A binder for this site on a rhodanese-related sulfurtransferase from Kaistia has to grip a surface with little large hydrophobic chemistry to offer. Much of it is loop, rich in glycine and proline and bordered by charged and amide side chains, so the problem is to find enough packing while giving any buried polar groups a partner.

The target sequence is: MTRSLKSLDAQAVARLQKEGALLVDVREPGEYAQAHIPGSQNIALSRLDVSELPLAPEQRVVFFCAGGTRTSNNASRLVAKAGRAEAYVMQGGISAWRSAGLPVESVQRDPAKDAQPGQSFFSRLLGR

The binder is a nanobody of 112 residues, starting from: EVQLVESGGGLVQAGGSLRLSCVASGIISENNPMAWYRQPPGNERDWVATIPYKKTFYADSVKGRFTVSRDNAKNTLYLQMNSLEPEDTATYYCWDQVRQIWGQGTLVTVSS

Computed backbone of the complex, before any changes:
């Protein structure tokens, strides 16, 4: 059975998140670390085939990238990754989310690494 | 390296209550999807509940009896279990969905 990804605007996505949808950021980890939607999981397209997407039963998923192009160009891969889950894409990606005034956060860097400009990967913020 | 540590398991009579805790070694944002799973003896790990933001999803078998909550000040996720039944016997695990890390588990045994 073939399913397509429905497109939602950022405000609709924010409502779905409050209703329990998982937001999946398909950008690279460095992009995620610099600015991401709070509570989103990062599964980069470059690692999509080797990444698991465990969803609760009936939990919906919304994929997004920076501006919509990467999710548009990879829709069939995202449908396959979502499996039986109801899946969407966010129109305009995180750019539209920011333009709508919705919250973003960054991965907090290790203080020692603040003296060496660069990006820290997400995993160091909660425990090292 | 964030670690999750569950506690509060033990032996309880059918019909009783128990509250499990899952303490993180670092800050857990309230936006961070968290979940409880359980593994009955000799069986695969089963989903119990997920709190992905402010909404909570429950497995049908526990709906109405279990409640998930979090205390951000203590970096702690809770599972309140009421009206326990022998089939609730399992090792209970908490799970951080964003980091995809598991706790060590805490055993709950419900006797009839």
């Amino acid at each position: 059975m073939t399913r397509s990804l429905k497109s939602l605007d950022a405000q609709a996505v924010a409502r779905l998140q409050k209703e329990g949808a998982l937001l999946v950021d398909v950008r690279e980890p460095g992009e995620y670390a610099q600015a991401h939607i709070p509570g989103s999981q990062n599964i980069a397209l470059s690692r999509l085939d080797v990444s698991e997407l465990p969803l609760a039963p009936e939990q919906r998923v919304v994929f997004f990238c920076a501006g919509g192009t990467r999710t548009s160009n990879n829709a069939s891969r995202l449908v396959a990754k979502a499996g039986r889950a109801e899946a969407y894409v966010m129109q305009g990606g995180i750019s539209a989310w920011r333009s709508a005034g919705l919250p973003v956060e960054s991965v907090q860097r290790d203080p020692a690494k603040d003296a060496q400009p660069g990006q820290s990967f997400f995993s160091r913020l909660l425990g090292r | 390296e964030v670690q999750l540590v569950e506690s509060g398991g033990g032996l309880v009579q059918a019909g009783g209550s128990l509250r499990l805790s899952c303490v993180a070694s670092g800050i857990i944002s309230e936006n961070n999807p968290m979940a409880w799973y359980r593994q009955p003896p000799g069986n695969e790990r089963d989903w119990v509940a997920t709190i992905p933001y402010k909404k909570t999803f429950y497995a049908d078998s526990v709906k109405g009896r279990f409640t998930v909550s979090r205390d951000n000040a203590k970096n702690t996720l809770y599972l309140q279990m009421n009206s326990l039944e022998p089939e609730d016997t399992a090792t209970y695990y908490c799970w951080d969905q964003v980091r995809q890390i598991w706790g060590q588990g805490t055993l709950v045994t419900v006797s009839s």

Every structure and effect described here is a computer prediction, without experimental confirmation. Numbering runs sequentially along each chain and follows no antibody convention.

At the outset, the binder's CDR2 lies against the end of a target helix, with Y53 on target K18, K55 on E19, and both P52 and F57 on G20. Framework W47 covers target A56 and P57. In CDR3, W95 rests on target P54, Q97 meets L22 and P54, and V98 lies against S40. CDR1 contributes N31, which touches target P38. Each candidate is made from the working design, the best one so far, and compared with it.

The first candidate changes K to R at position 55, F to T at position 57 and R to L at position 99. Its predicted binding strength is far lower than that of the working design. Binder K55 and F57 ordinarily cover target E19 and G20, while R99 in CDR3 has no steady partner. The variant cannot be placed on the target with confidence, so there are no new contacts to read. Losing the ring is a plausible cause, but the three substitutions cannot be separated.

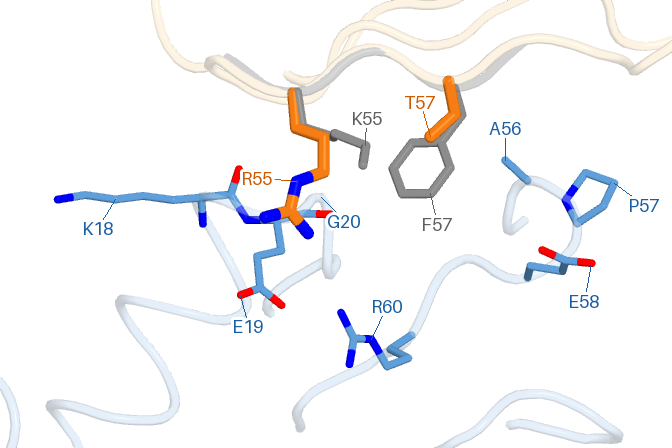
F57T and K55R, laid onto the earlier pose near target K18, E19, G20 and P57, with old side chains gray, new ones orange and target residues blue. Here and below, any dashes link polar atoms that lie close in one sampled model; the text follows the consensus of the predictions, so the two can differ.

Next come G to T at position 26, I to V at position 27 and Q to S at position 97. Put simply, this binder is expected to stick much less tightly. Neither CDR1 residue has a lasting contact to lose, but binder Q97 lies against target L22 and hydrogen-bonds to the backbone of P54. Serine is probably too short to do both, though no reliable complex emerges to show it.

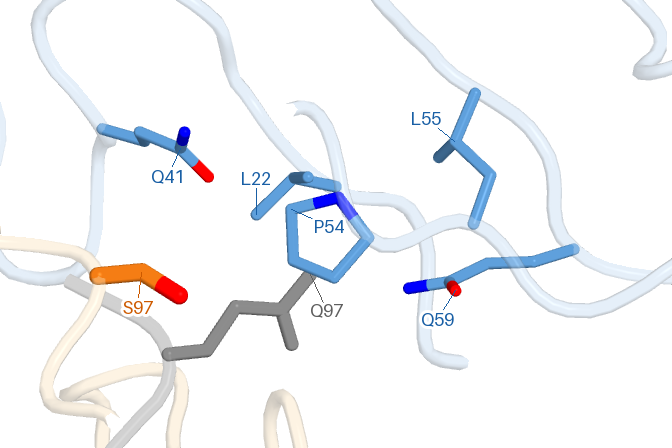
Q97S with target L22, Q41, P54, L55 and Q59.

Changing N to D at position 32, per the model, probably impairs recognition severely. This CDR1 asparagine only grazes target G39, and the aspartate version has no dependable pose. The two side chains are nearly the same shape, so the new charge or the lost hydrogen-bond donor may be responsible. The contact alone does not explain so large an effect.

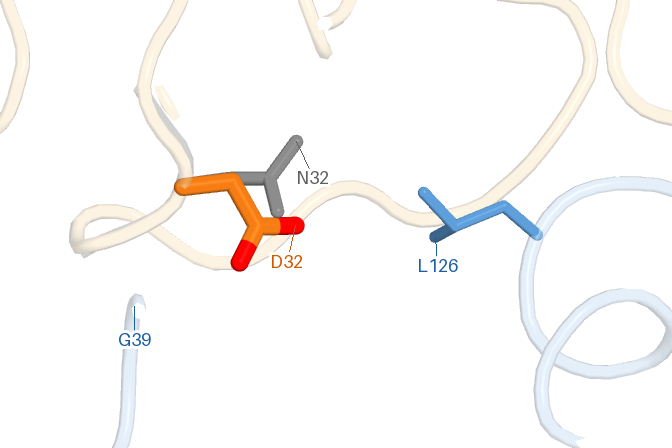
N32D, laid onto the earlier pose, beside target G39 and L126.

With F to G at position 57, computed binding strength falls far below that of the working design. The CDR2 ring that covers target G20 is gone, and no convincing arrangement replaces the old one. A glycine on the target exposes backbone on which a flat ring can lie. Putting glycine opposite it presumably gives up that packing and may also loosen CDR2.

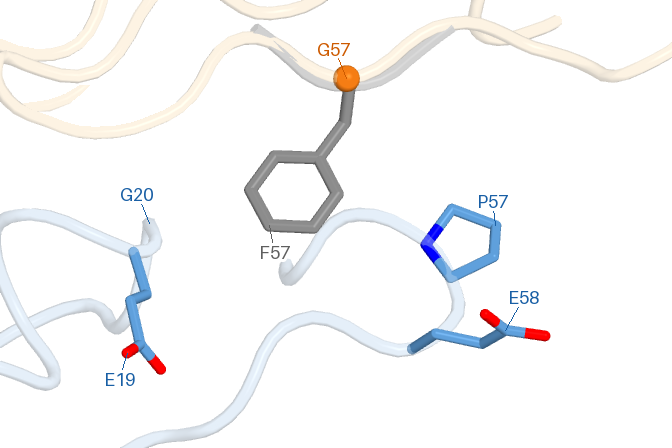
F57G, laid onto the earlier pose, with target E19, G20, P57 and E58.

The same site is then changed from F to Y at position 57. In plain terms, the binder is predicted to hold less tightly, though the loss is smaller than with glycine. Tyrosine keeps a ring that could cover target G20, yet its placement is uncertain. The added hydroxyl may lack a suitable partner in this particular setting. The starting sequence remains the working design.

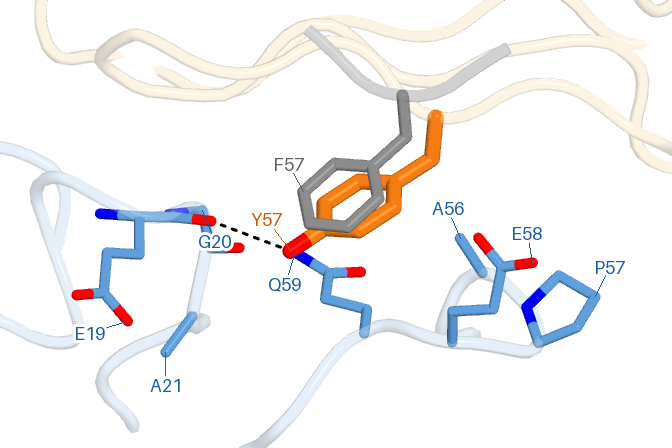
F57Y among target E19 to A21 and A56 to Q59.

Another candidate pairs I to L at position 27 with T to S at position 50. According to the model, recognition probably improves greatly, and both substitutions are carried forward. Position 27 has no steady target contact before or after. In CDR2, T50 brushes target A56, and serine gives up even that. The visible gain lies elsewhere, in a new hydrogen bond from binder Q97 to target Q41. Removing a methyl group might let the surfaces settle differently, but the local contacts do not account for the improvement.

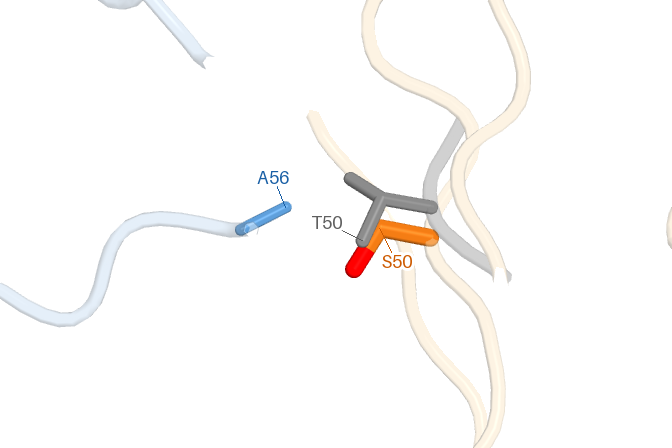
T50S beside target A56.

For L to I at position 27, P to V at position 52 and Y to G at position 53, modelled binding is much weaker than for the new working design. The variant has no trustworthy pose. Binder P52 normally sits on target G20 and Y53 on K18, so two neighbouring contacts with the helix end are altered together. An aromatic ring suits the long hydrocarbon stem of lysine, and its removal is a reasonable suspect.

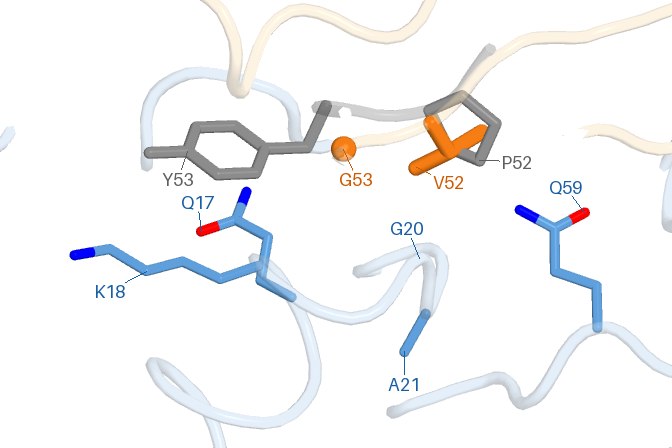
P52V and Y53G with target Q17, K18, G20, A21 and Q59.

Substituting N to F at position 31 is expected, simply put, to make the binder stick more tightly. Where asparagine touches only target P38, phenylalanine keeps that contact and extends to Q17 and K18. The ring appears to bridge the proline and the helix, using the methylene groups of two polar side chains as a packing surface. F31 joins the working design.

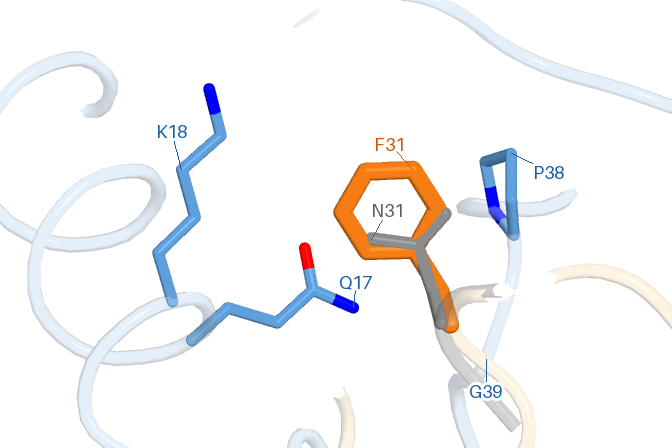
N31F with target Q17, K18, P38 and G39.

The following candidate combines F to N at position 31 with Y to G at position 53. The model suggests badly impaired recognition and offers no secure placement. Both binder rings that lean on target K18 are removed, along with F31's reach to Q17. Reversing position 31 alone would merely restore the previous working design, so the size of the loss suggests that Y53 matters in its own right.

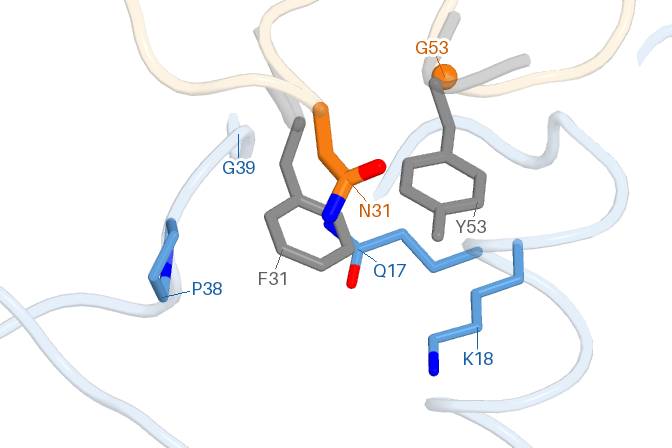
F31N and Y53G, laid onto the earlier pose, near target Q17, K18, P38 and G39.

With S to V at position 29, W to V at position 95 and V to I at position 98, predicted binding strength drops steeply. In the working design, S29 skims target P38, W95 lies on P54, and V98 now rests on G39. The variant's own contacts cannot be assigned. Proline packs well against an indole face, which valine cannot supply, although either of the other substitutions could contribute to the loss.

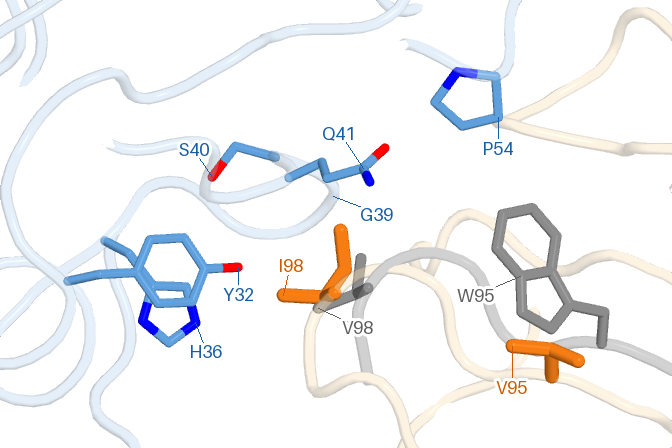
V98I and W95V with target Y32, H36, G39, S40, Q41 and P54.

Then come F to S at position 57 and Q to K at position 100. In short, the computed grip is much looser. Binder F57, which by now lies against target A56 and Q59, gives way to a serine with no stable contact. The binder shifts, and its K55 comes away from target G20. In CDR3, K100 packs against target Q41, which glutamine hardly reaches, but any benefit seems outweighed by the losses around CDR2.

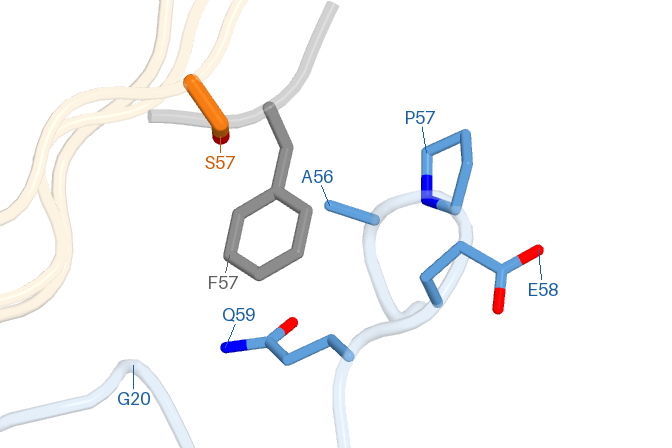
F57S with target G20 and A56 to Q59.

Three CDR2 substitutions are made together: S to K at position 50, P to A at position 52 and F to W at position 57. Per the model, they probably enhance recognition, and all three enter the working design. Unlike serine, K50 spans the gap, lying along target A56 and hydrogen-bonding to Q59 and the backbone of P54. A52 keeps the contact with target G20. W57 retains target A56 and Q59, adds G20 and hydrogen-bonds to the backbone of P57.

Lysine and tryptophan each combine a nonpolar surface with a hydrogen-bond donor, which should suit a proline-rich loop with available carbonyls. No single substitution can take the credit, however. There is also a trade, as binder F31 leaves target P38 and binder P33 leaves target G39.

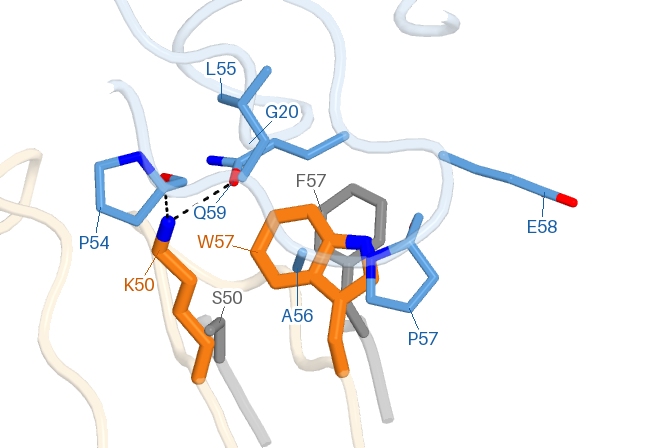
F57W and S50K with target G20 and the stretch from P54 to Q59.

For L to I at position 27, P to M at position 33 and W to G at position 57, expected binding strength is far below that of the working design. No well-defined complex results. Glycine removes the indole that spans target G20, A56 and Q59, together with its hydrogen bond, echoing the earlier glycine at this site. Replacing CDR1's rigid P33, which sits on target L22, may add to the damage.

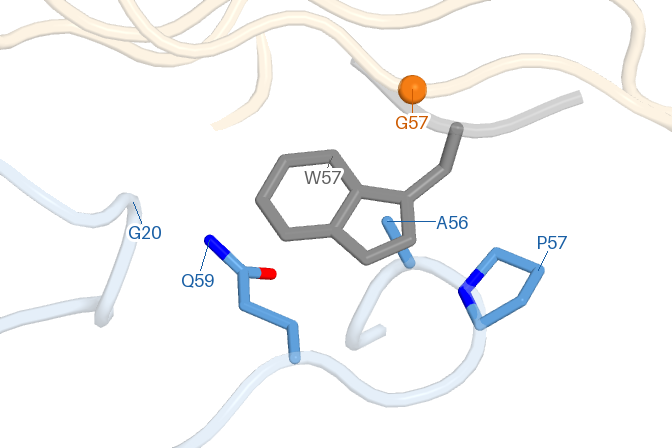
W57G with target G20, A56, P57 and Q59.

Changing W to Y at position 57 leaves the binder sticking about as before, as far as the prediction goes. Tyrosine still covers target A56 and Q59, and it hydrogen-bonds to the backbone of G20 instead of P57. Binder F31 regains target P38, while K50 loses its packing against target A56. Tyrosine fares worse than phenylalanine in the starting design, so its value seems to depend on its neighbours, which here may allow it a polar partner. W57 stays.

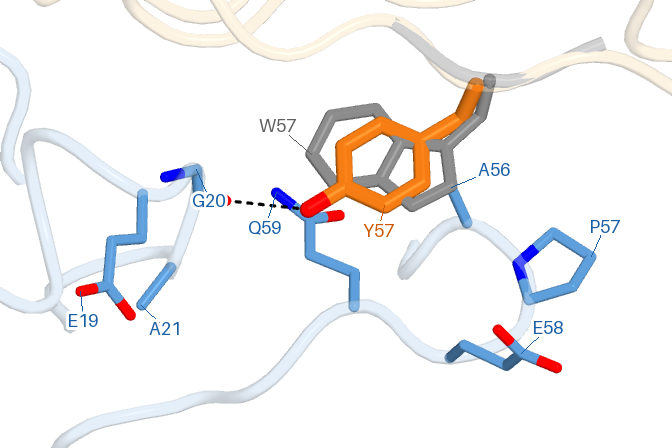
W57Y among target E19 to A21 and A56 to Q59.

On its own, L to I at position 27 probably leaves recognition intact, according to the model. Neither isomer makes a steady contact with the target, and leucine is retained. This hints that the earlier gain from positions 27 and 50 owes more to the change at 50, although the surrounding sequence is now different.

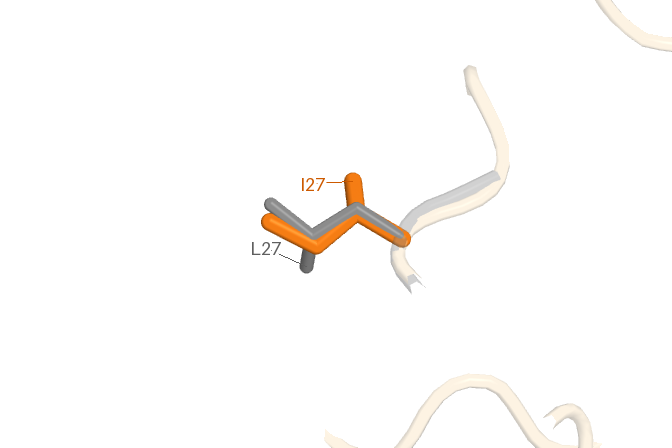
L27I, with the old binder laid onto the new pose and no target residue close enough to draw.

With F to L at position 31, computed binding strength seems level with the working design. Phenylalanine touches target Q17 and K18, whereas leucine touches Q17 and P38. A sizeable nonpolar side chain apparently serves here whether or not it is aromatic. The working design keeps F31.

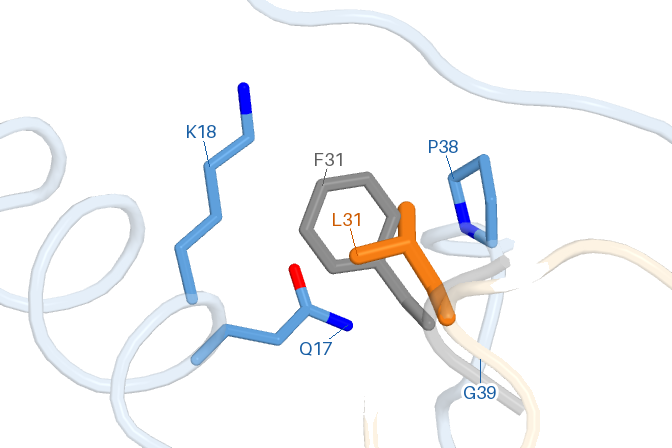
F31L with target Q17, K18, P38 and G39.

A further candidate takes S to D at position 29 and Y to L at position 53. Put simply, it is predicted to stick far less tightly, and its position on the target is unresolved. Binder S29 has only glancing contact with target P38 and G39, while Y53 lies on K18. Leucine may be a poor replacement for a flat ring beside lysine, or an added negative charge in CDR1 may be unwelcome, as it might be at position 32.

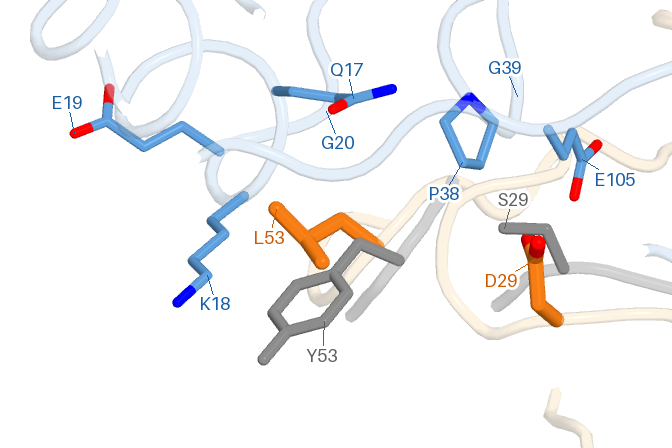
Y53L and S29D, laid onto the earlier pose, near target Q17 to G20, P38 and G39.

Substituting G to H at position 26 probably makes little difference to modelled recognition. Neither residue engages the target consistently, so this part of CDR1 seems to have room for a larger side chain without profiting from it. G26 is kept.

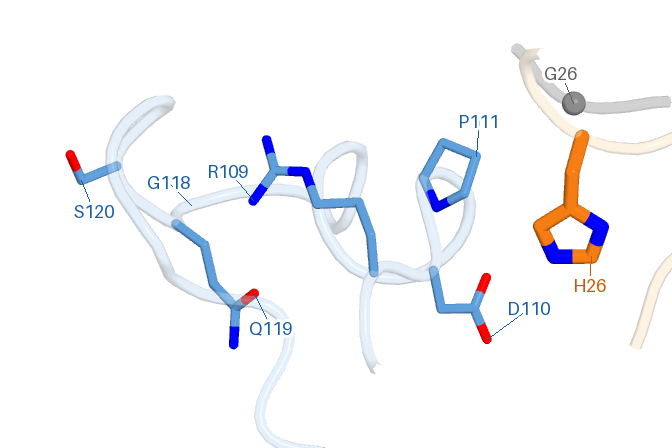
G26H with target R109 to P111 and G118 to S120.

The best design overall is therefore the one carrying L27, F31, K50, A52 and W57. It is predicted to bind far better than the start, through a confidently modelled interface that also includes a backbone hydrogen bond between binder E1 and target D110.

Its sequence is: EVQLVESGGGLVQAGGSLRLSCVASGLISEFNPMAWYRQPPGNERDWVAKIAYKKTWYADSVKGRFTVSRDNAKNTLYLQMNSLEPEDTATYYCWDQVRQIWGQGTLVTVSS

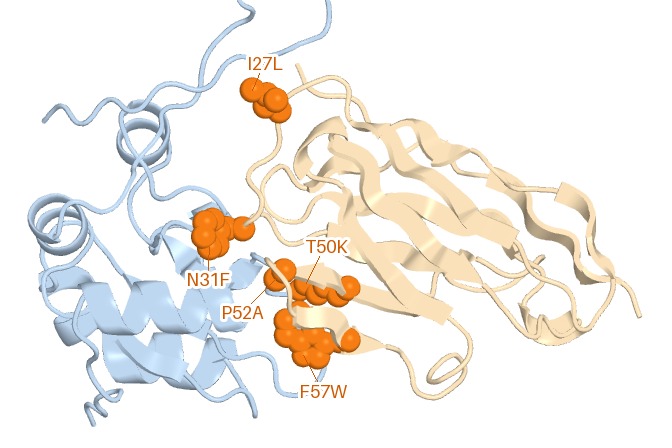
The whole final complex, with the target pale blue, the binder pale orange and side chains that differ from the start shown as orange spheres.

The predictions favor a binder that lays broad side chains across the target's helix end, Q17 to G20, and offers hydrogen-bond donors to its loop from P54 to Q59. Binder position 57 lies between the two and calls for an aromatic ring, with tryptophan and tyrosine comparable in the final setting. Lysine at 50, alongside alanine at 52 and tryptophan at 57, reaches the target loop's backbone and Q59. Position 31 favors a substantial hydrophobe, either phenylalanine or leucine, and position 53 is best left as tyrosine against target K18.

The favored designs also keep W95 on target P54 and Q97 reaching target L22, Q41 and P54, though neither is changed in isolation, and W47 on target A56 and P57, which is never varied. Binder positions 26 and 27 tolerate the single substitutions tried but gain nothing from them. The predictions argue against small residues at 57, loss of the ring at 53 and aspartate at 32, and more tentatively against aspartate at 29 or shorter side chains at 95 and 97.